Scientist: The target is a 2Fe-2S ferredoxin from Granulibacter bethesdensis: MFPRSSRNKKGRTLRIRERERMPVAIFVNAAGARQEVDVPNGVNLVEAAIDKGVQELAAICGGYLQCATCHVFVEEDFLNRLPPRSVDEDSMLDSTAEPRRENSRLACQIVMNDTLTGIVVHMPDRQM

The starting design is a 64-residue minibinder: DILRRLAEEEVKTFIRNGATRKAAGRSMLEFNHFLKSQGFSGKQLREGMKILYHLIEKVLRENQ

How does it sit?

Colleague: Every structure and change in binding here is a prediction, with nothing measured. The binder's second and third helices cover the target's helical stretch from Asp88 to Ser95 and loops bearing Ile60, Cys67 and Met128.

Scientist: Take L29H with R46E. Binder Leu29 rests against target Asp88 and Met92, and binder Arg46 against target Ser95.

Colleague: The pair is predicted to weaken binding greatly, and no reliable pose emerges. Lost hydrophobic contact or added negative charge could be responsible.

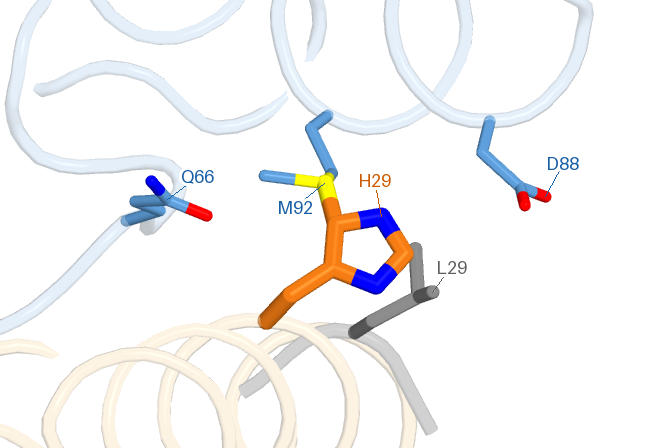
L29H near target Gln66, Asp88 and Met92, with the old side chain gray, the new one orange and target residues blue. Dashes in these pictures mark polar contacts in a single prediction; some don't hold up in repeat predictions, and the text doesn't count them.

Scientist: And N32D? Binder Asn32 hydrogen-bonds to target Ser91 and Ser95 and touches Met92.

Colleague: It is predicted to be very damaging, leaving the pose uncertain. Aspartate keeps the shape but cannot donate hydrogen bonds, and its charge probably suits this acidic helix poorly.

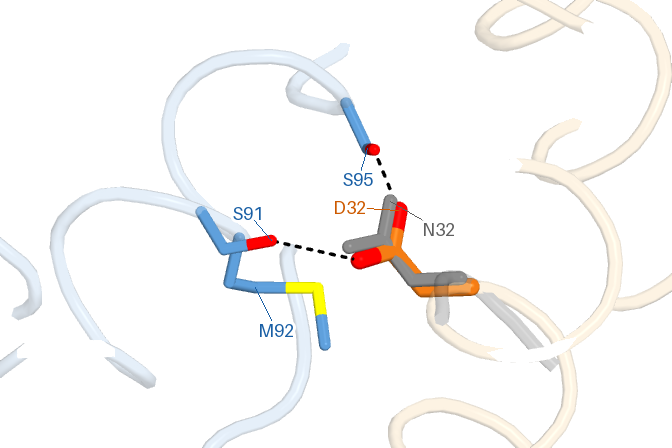
N32D beside target Ser91, Met92 and Ser95.

Scientist: What about L29A, shortening the side chain against target Asp88 and Met92?

Colleague: That is expected to hurt badly. Alanine only grazes target Gln66 and Met92. Binder Arg46 reaches target Thr96, but binder Asn32 loses its hydrogen bond to the target's Ser91 backbone, and binder His33 its bond to target Asp88. The position seems to need more bulk.

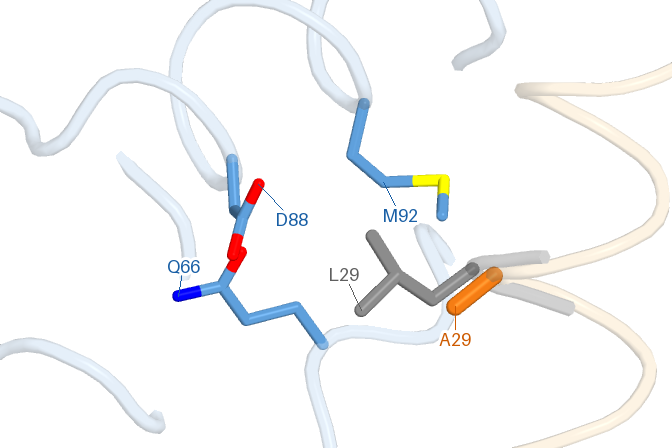
L29A near target Gln66, Asp88 and Met92.

Scientist: Then L29W, a large ring at the same spot?

Colleague: The variant is predicted to bind worse. Tryptophan keeps leucine's partners, but binder His33 loses its bond to target Asp88. The ring may be too large to settle well.

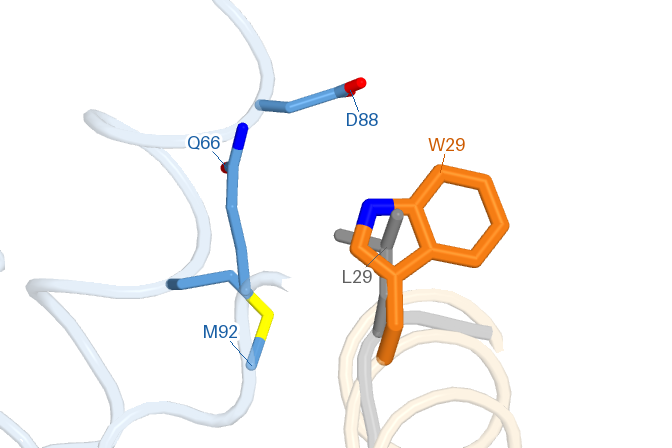
L29W near target Gln66, Asp88 and Met92.

Scientist: How about L29F with Y53M? Besides changing Leu29, this replaces binder Tyr53, which lies against target Ile60, Thr69 and Met128.

Colleague: Together they are predicted to strengthen binding, so this variant becomes the incumbent. Phe29 keeps leucine's partners, Met53 meets target Ala68, Thr69 and Met128, and binder His54 and Glu57 now reach Met128 too. Better nonpolar fit may outweigh losing the same hydrogen bonds as with L29A, though neither mutation can be credited alone.

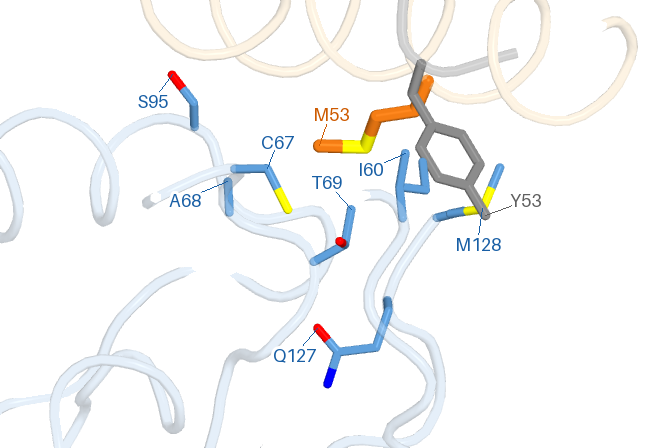
Y53M among target Ile60, Ala68, Thr69 and Met128.

Scientist: What does K50Q do? Binder Lys50 touches target Met128 and sits near the positive Arg126.

Colleague: It is predicted to be advantageous, and joins Phe29 and Met53 in the incumbent. Gln50 contacts target Ala97 and hydrogen-bonds to Arg126, probably turning a repulsion into an attraction.

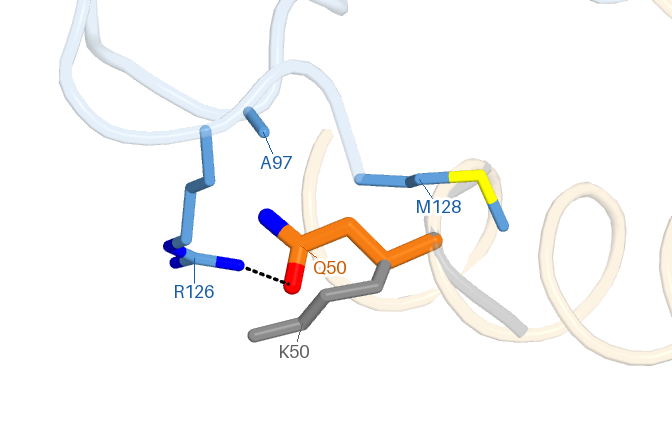
K50Q near target Ala97, Arg126 and Met128.

Scientist: Consider L45M with E57T. Binder Leu45 leans on target Asp94, and binder Glu57 on target Met128.

Colleague: These are expected to hurt considerably. Met45 just brushes target Ser95, and Thr57 hardly reaches target Ile60 and Met128. Binder Lys36 also loses its hydrogen bonds to target Ser91 and its packing against Asp94. Both areas apparently loosen, so the blame is unclear.

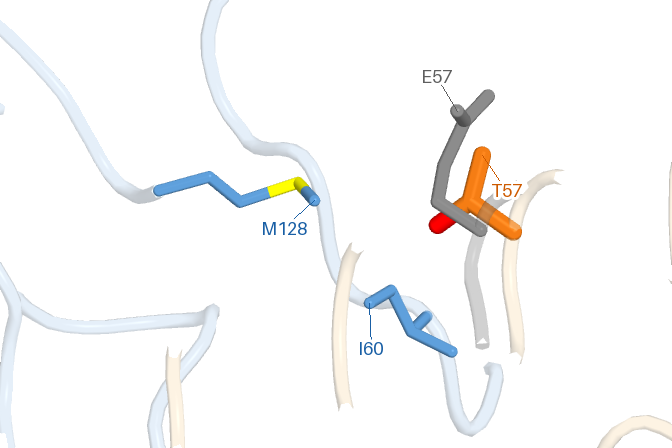
E57T near target Ile60 and Met128.

Scientist: And F29W? The incumbent's Phe29 covers target Asp88 and Met92.

Colleague: It is predicted to weaken binding. Tryptophan keeps both contacts and adds a hydrogen bond to Asp88, so contacts don't explain the decline. Excess size is again plausible.

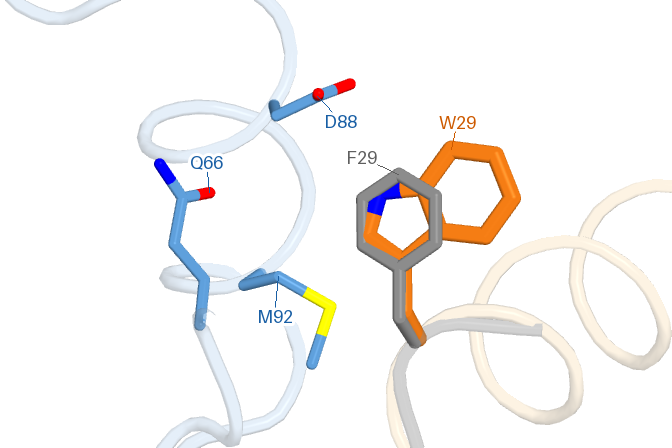
F29W near target Gln66, Asp88 and Met92.

Scientist: What of F29Y, altering that same ring, with H54L, where binder His54 touches target Met128?

Colleague: This variant is predicted to bind worse. Tyr29 hydrogen-bonds to target Asp88 but leaves Met92. Leu54 still touches target Met128, while binder Gln50 trades its bond to target Arg126 for contact with Met128. Either loss could matter.

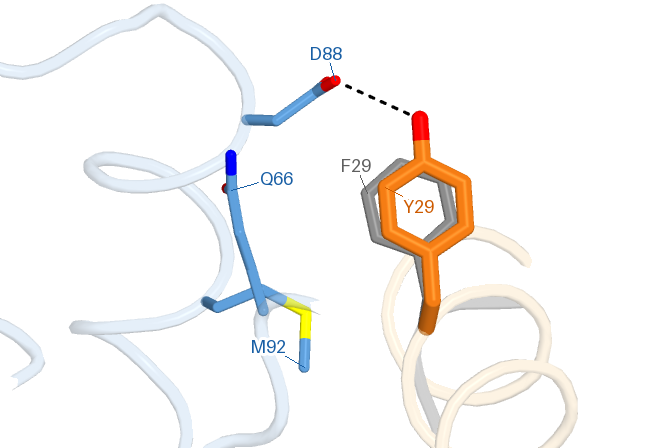
F29Y near target Gln66, Asp88 and Met92.

Scientist: How does N32Y fare? Binder Asn32 still bonds to target Ser91 and Ser95, next to Met92.

Colleague: It is predicted to be severely damaging, with no trustworthy pose. Tyrosine is probably too bulky here. Taken with N32D, that suggests a need for a small, neutral hydrogen-bonding group.

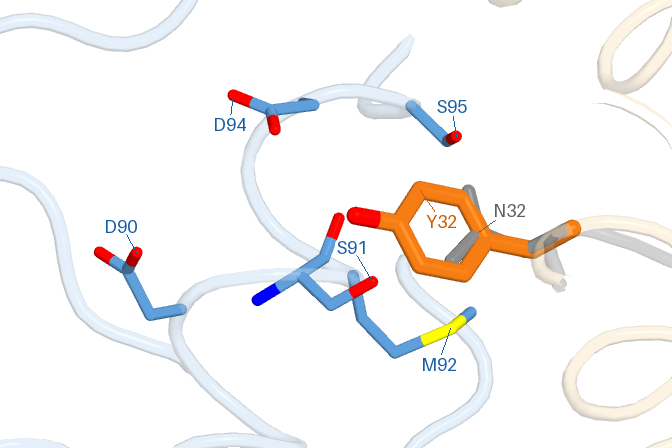
N32Y laid onto the earlier design's pose, beside target Ser91, Met92 and Ser95.

Scientist: Suppose M53Y restores the original residue. In the incumbent, Met53 touches target Ile60, Thr69 and Met128.

Colleague: The reversal is expected to hurt. Tyrosine has the same partners, and binder Ile56 and Leu60 gain contact with target Ile60. However, binder Arg46 leaves target Pro99, and binder Gln50 loses target Ala97 and Arg126. The rigid ring may shift the helix where flexible methionine lets it settle.

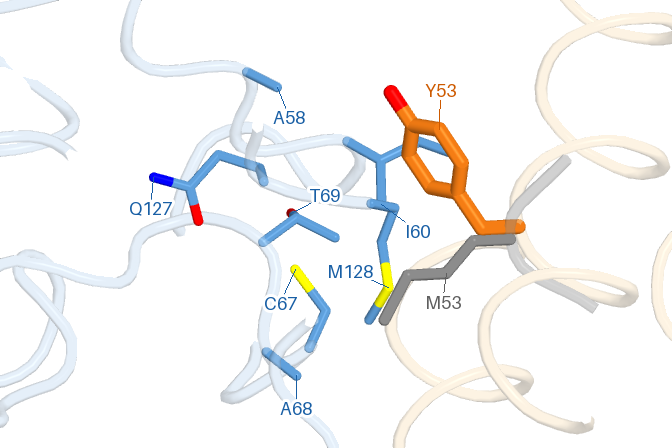
M53Y among target Ile60, Thr69 and Met128.

Scientist: What about R46A? Binder Arg46 lies along target Ser95 and Pro99.

Colleague: Binding is predicted to weaken sharply. Alanine makes only faint contact with target Ser95 and Thr96. Arginine's long side chain likely supplies packing that a methyl group cannot.

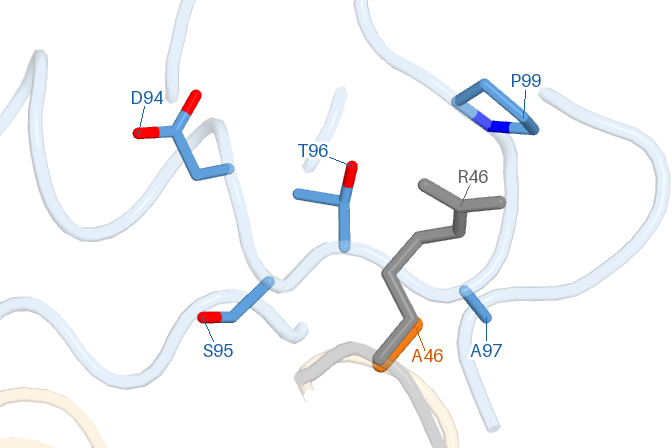
R46A near target Ser95, Thr96 and Pro99.

Scientist: Take K36R with E57M. Binder Lys36 hydrogen-bonds to target Ser91 and lies against Asp94, forming a salt bridge. Binder Glu57 touches target Met128.

Colleague: The combination is predicted to bind much worse. Arg36 retains only the salt bridge, while Met57 contacts target Ile60 and Met128. Binder Arg46 loses target Pro99, and binder Gln50 its bond to target Arg126. Lysine's compact tip may fit better, but this variant doesn't isolate it.

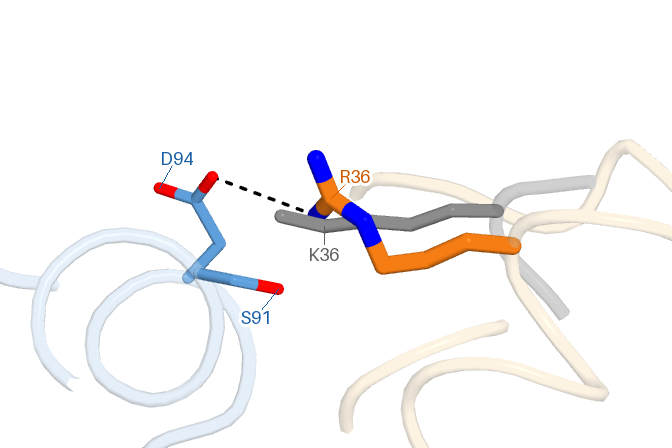
K36R beside target Ser91 and Asp94.

Scientist: And K22W with E57W? Binder Lys22 scarcely reaches target Leu65, and Glu57 is the binder residue against target Met128.

Colleague: They are predicted to be damaging. Trp22 meets target Tyr64, and Trp57 contacts target Ile60 and Met128. The contacts grow, which leaves the result unexplained.

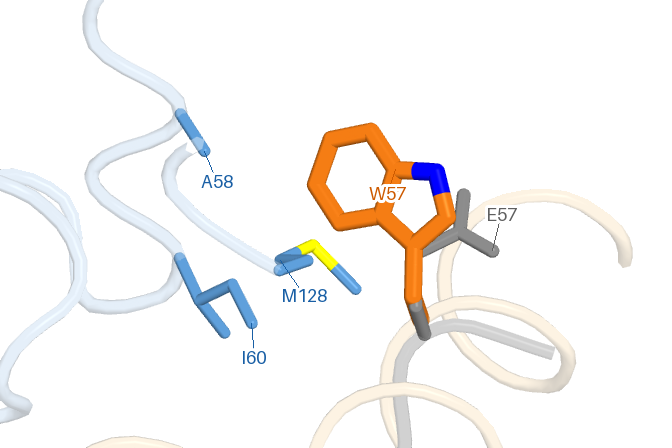
E57W near target Ala58, Ile60 and Met128.

Scientist: What if R46D replaces the binder arginine along target Ser95 and Pro99?

Colleague: That is expected to hurt greatly, and no dependable pose is found. Like alanine, aspartate is short, and it also brings negative charge near target Asp94, a likely further penalty.

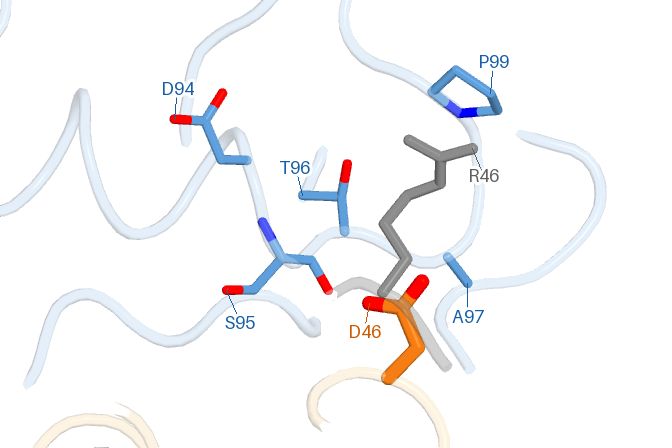
R46D near target Asp94, Ser95 and Pro99.

Scientist: How about Q50V with M53Y? Binder Gln50 touches target Ala97 and bonds to Arg126, and binder Met53 meets target Ile60, Thr69 and Met128.

Colleague: The variant is predicted to bind far worse. Val50 touches target Met128 instead, and Tyr53 keeps methionine's partners. Binder Ile56 gains target Ile60, while binder Glu57 loses target Met128. The drop exceeds that for M53Y alone, suggesting valine adds harm, perhaps by lacking glutamine's reach and polarity.

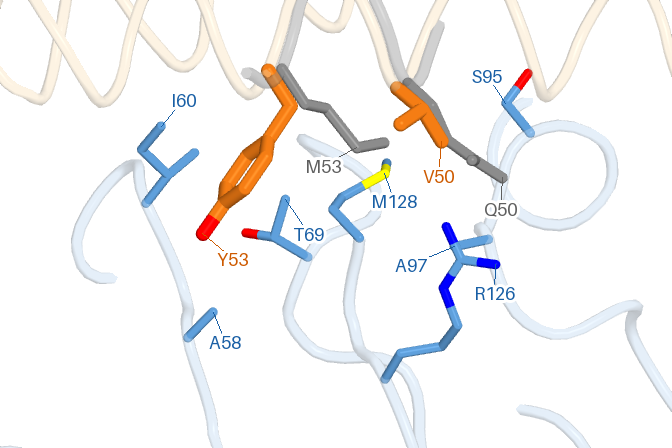
Q50V and M53Y near target Ile60, Thr69, Ala97, Arg126 and Met128.

Scientist: Which design comes out best?

Colleague: The incumbent, with L29F, K50Q and Y53M, is predicted to bind far better than the start, and its modelled interface is confident. Its sequence is: DILRRLAEEEVKTFIRNGATRKAAGRSMFEFNHFLKSQGFSGKQLREGMQILMHLIEKVLRENQ

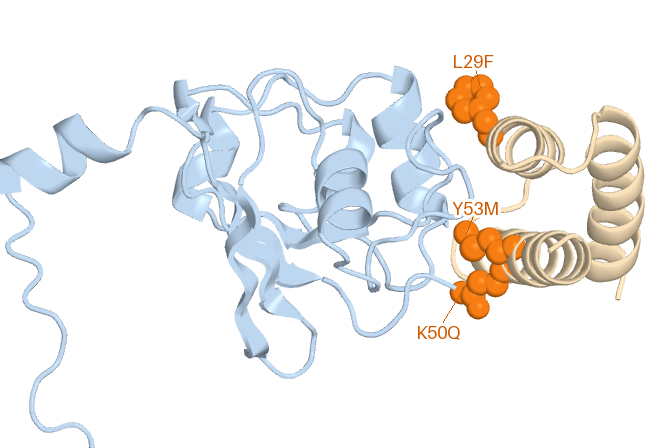
The final complex, with the target pale blue, the binder pale orange and side chains that differ from the start as orange spheres.

Scientist: So what does this target want from a binder?

Colleague: Against the target's helix, the predictions favor a medium-sized nonpolar side chain such as Phe29 over Met92, a small amide such as Asn32 between Ser91 and Ser95, and a long Arg46 along Ser95 and Pro99. Binder Lys36 and Leu45 beside target Asp94 look worth keeping, though they are changed only in paired mutations.

At the loops, they favor neutral, polar Gln50 facing target Arg126 and flexible Met53 among target Ile60, Thr69 and Met128, with binder His54 and Glu57 alongside. Binder Arg21, Met28 and Met49 also contribute contacts but are untested.

They disfavor aspartate at binder positions 32 and 46, alanine at 29 and 46, tryptophan at 29, tyrosine at 32 and 53, and lysine at 50. An extra contact or hydrogen bond is not enough by itself to improve predicted binding.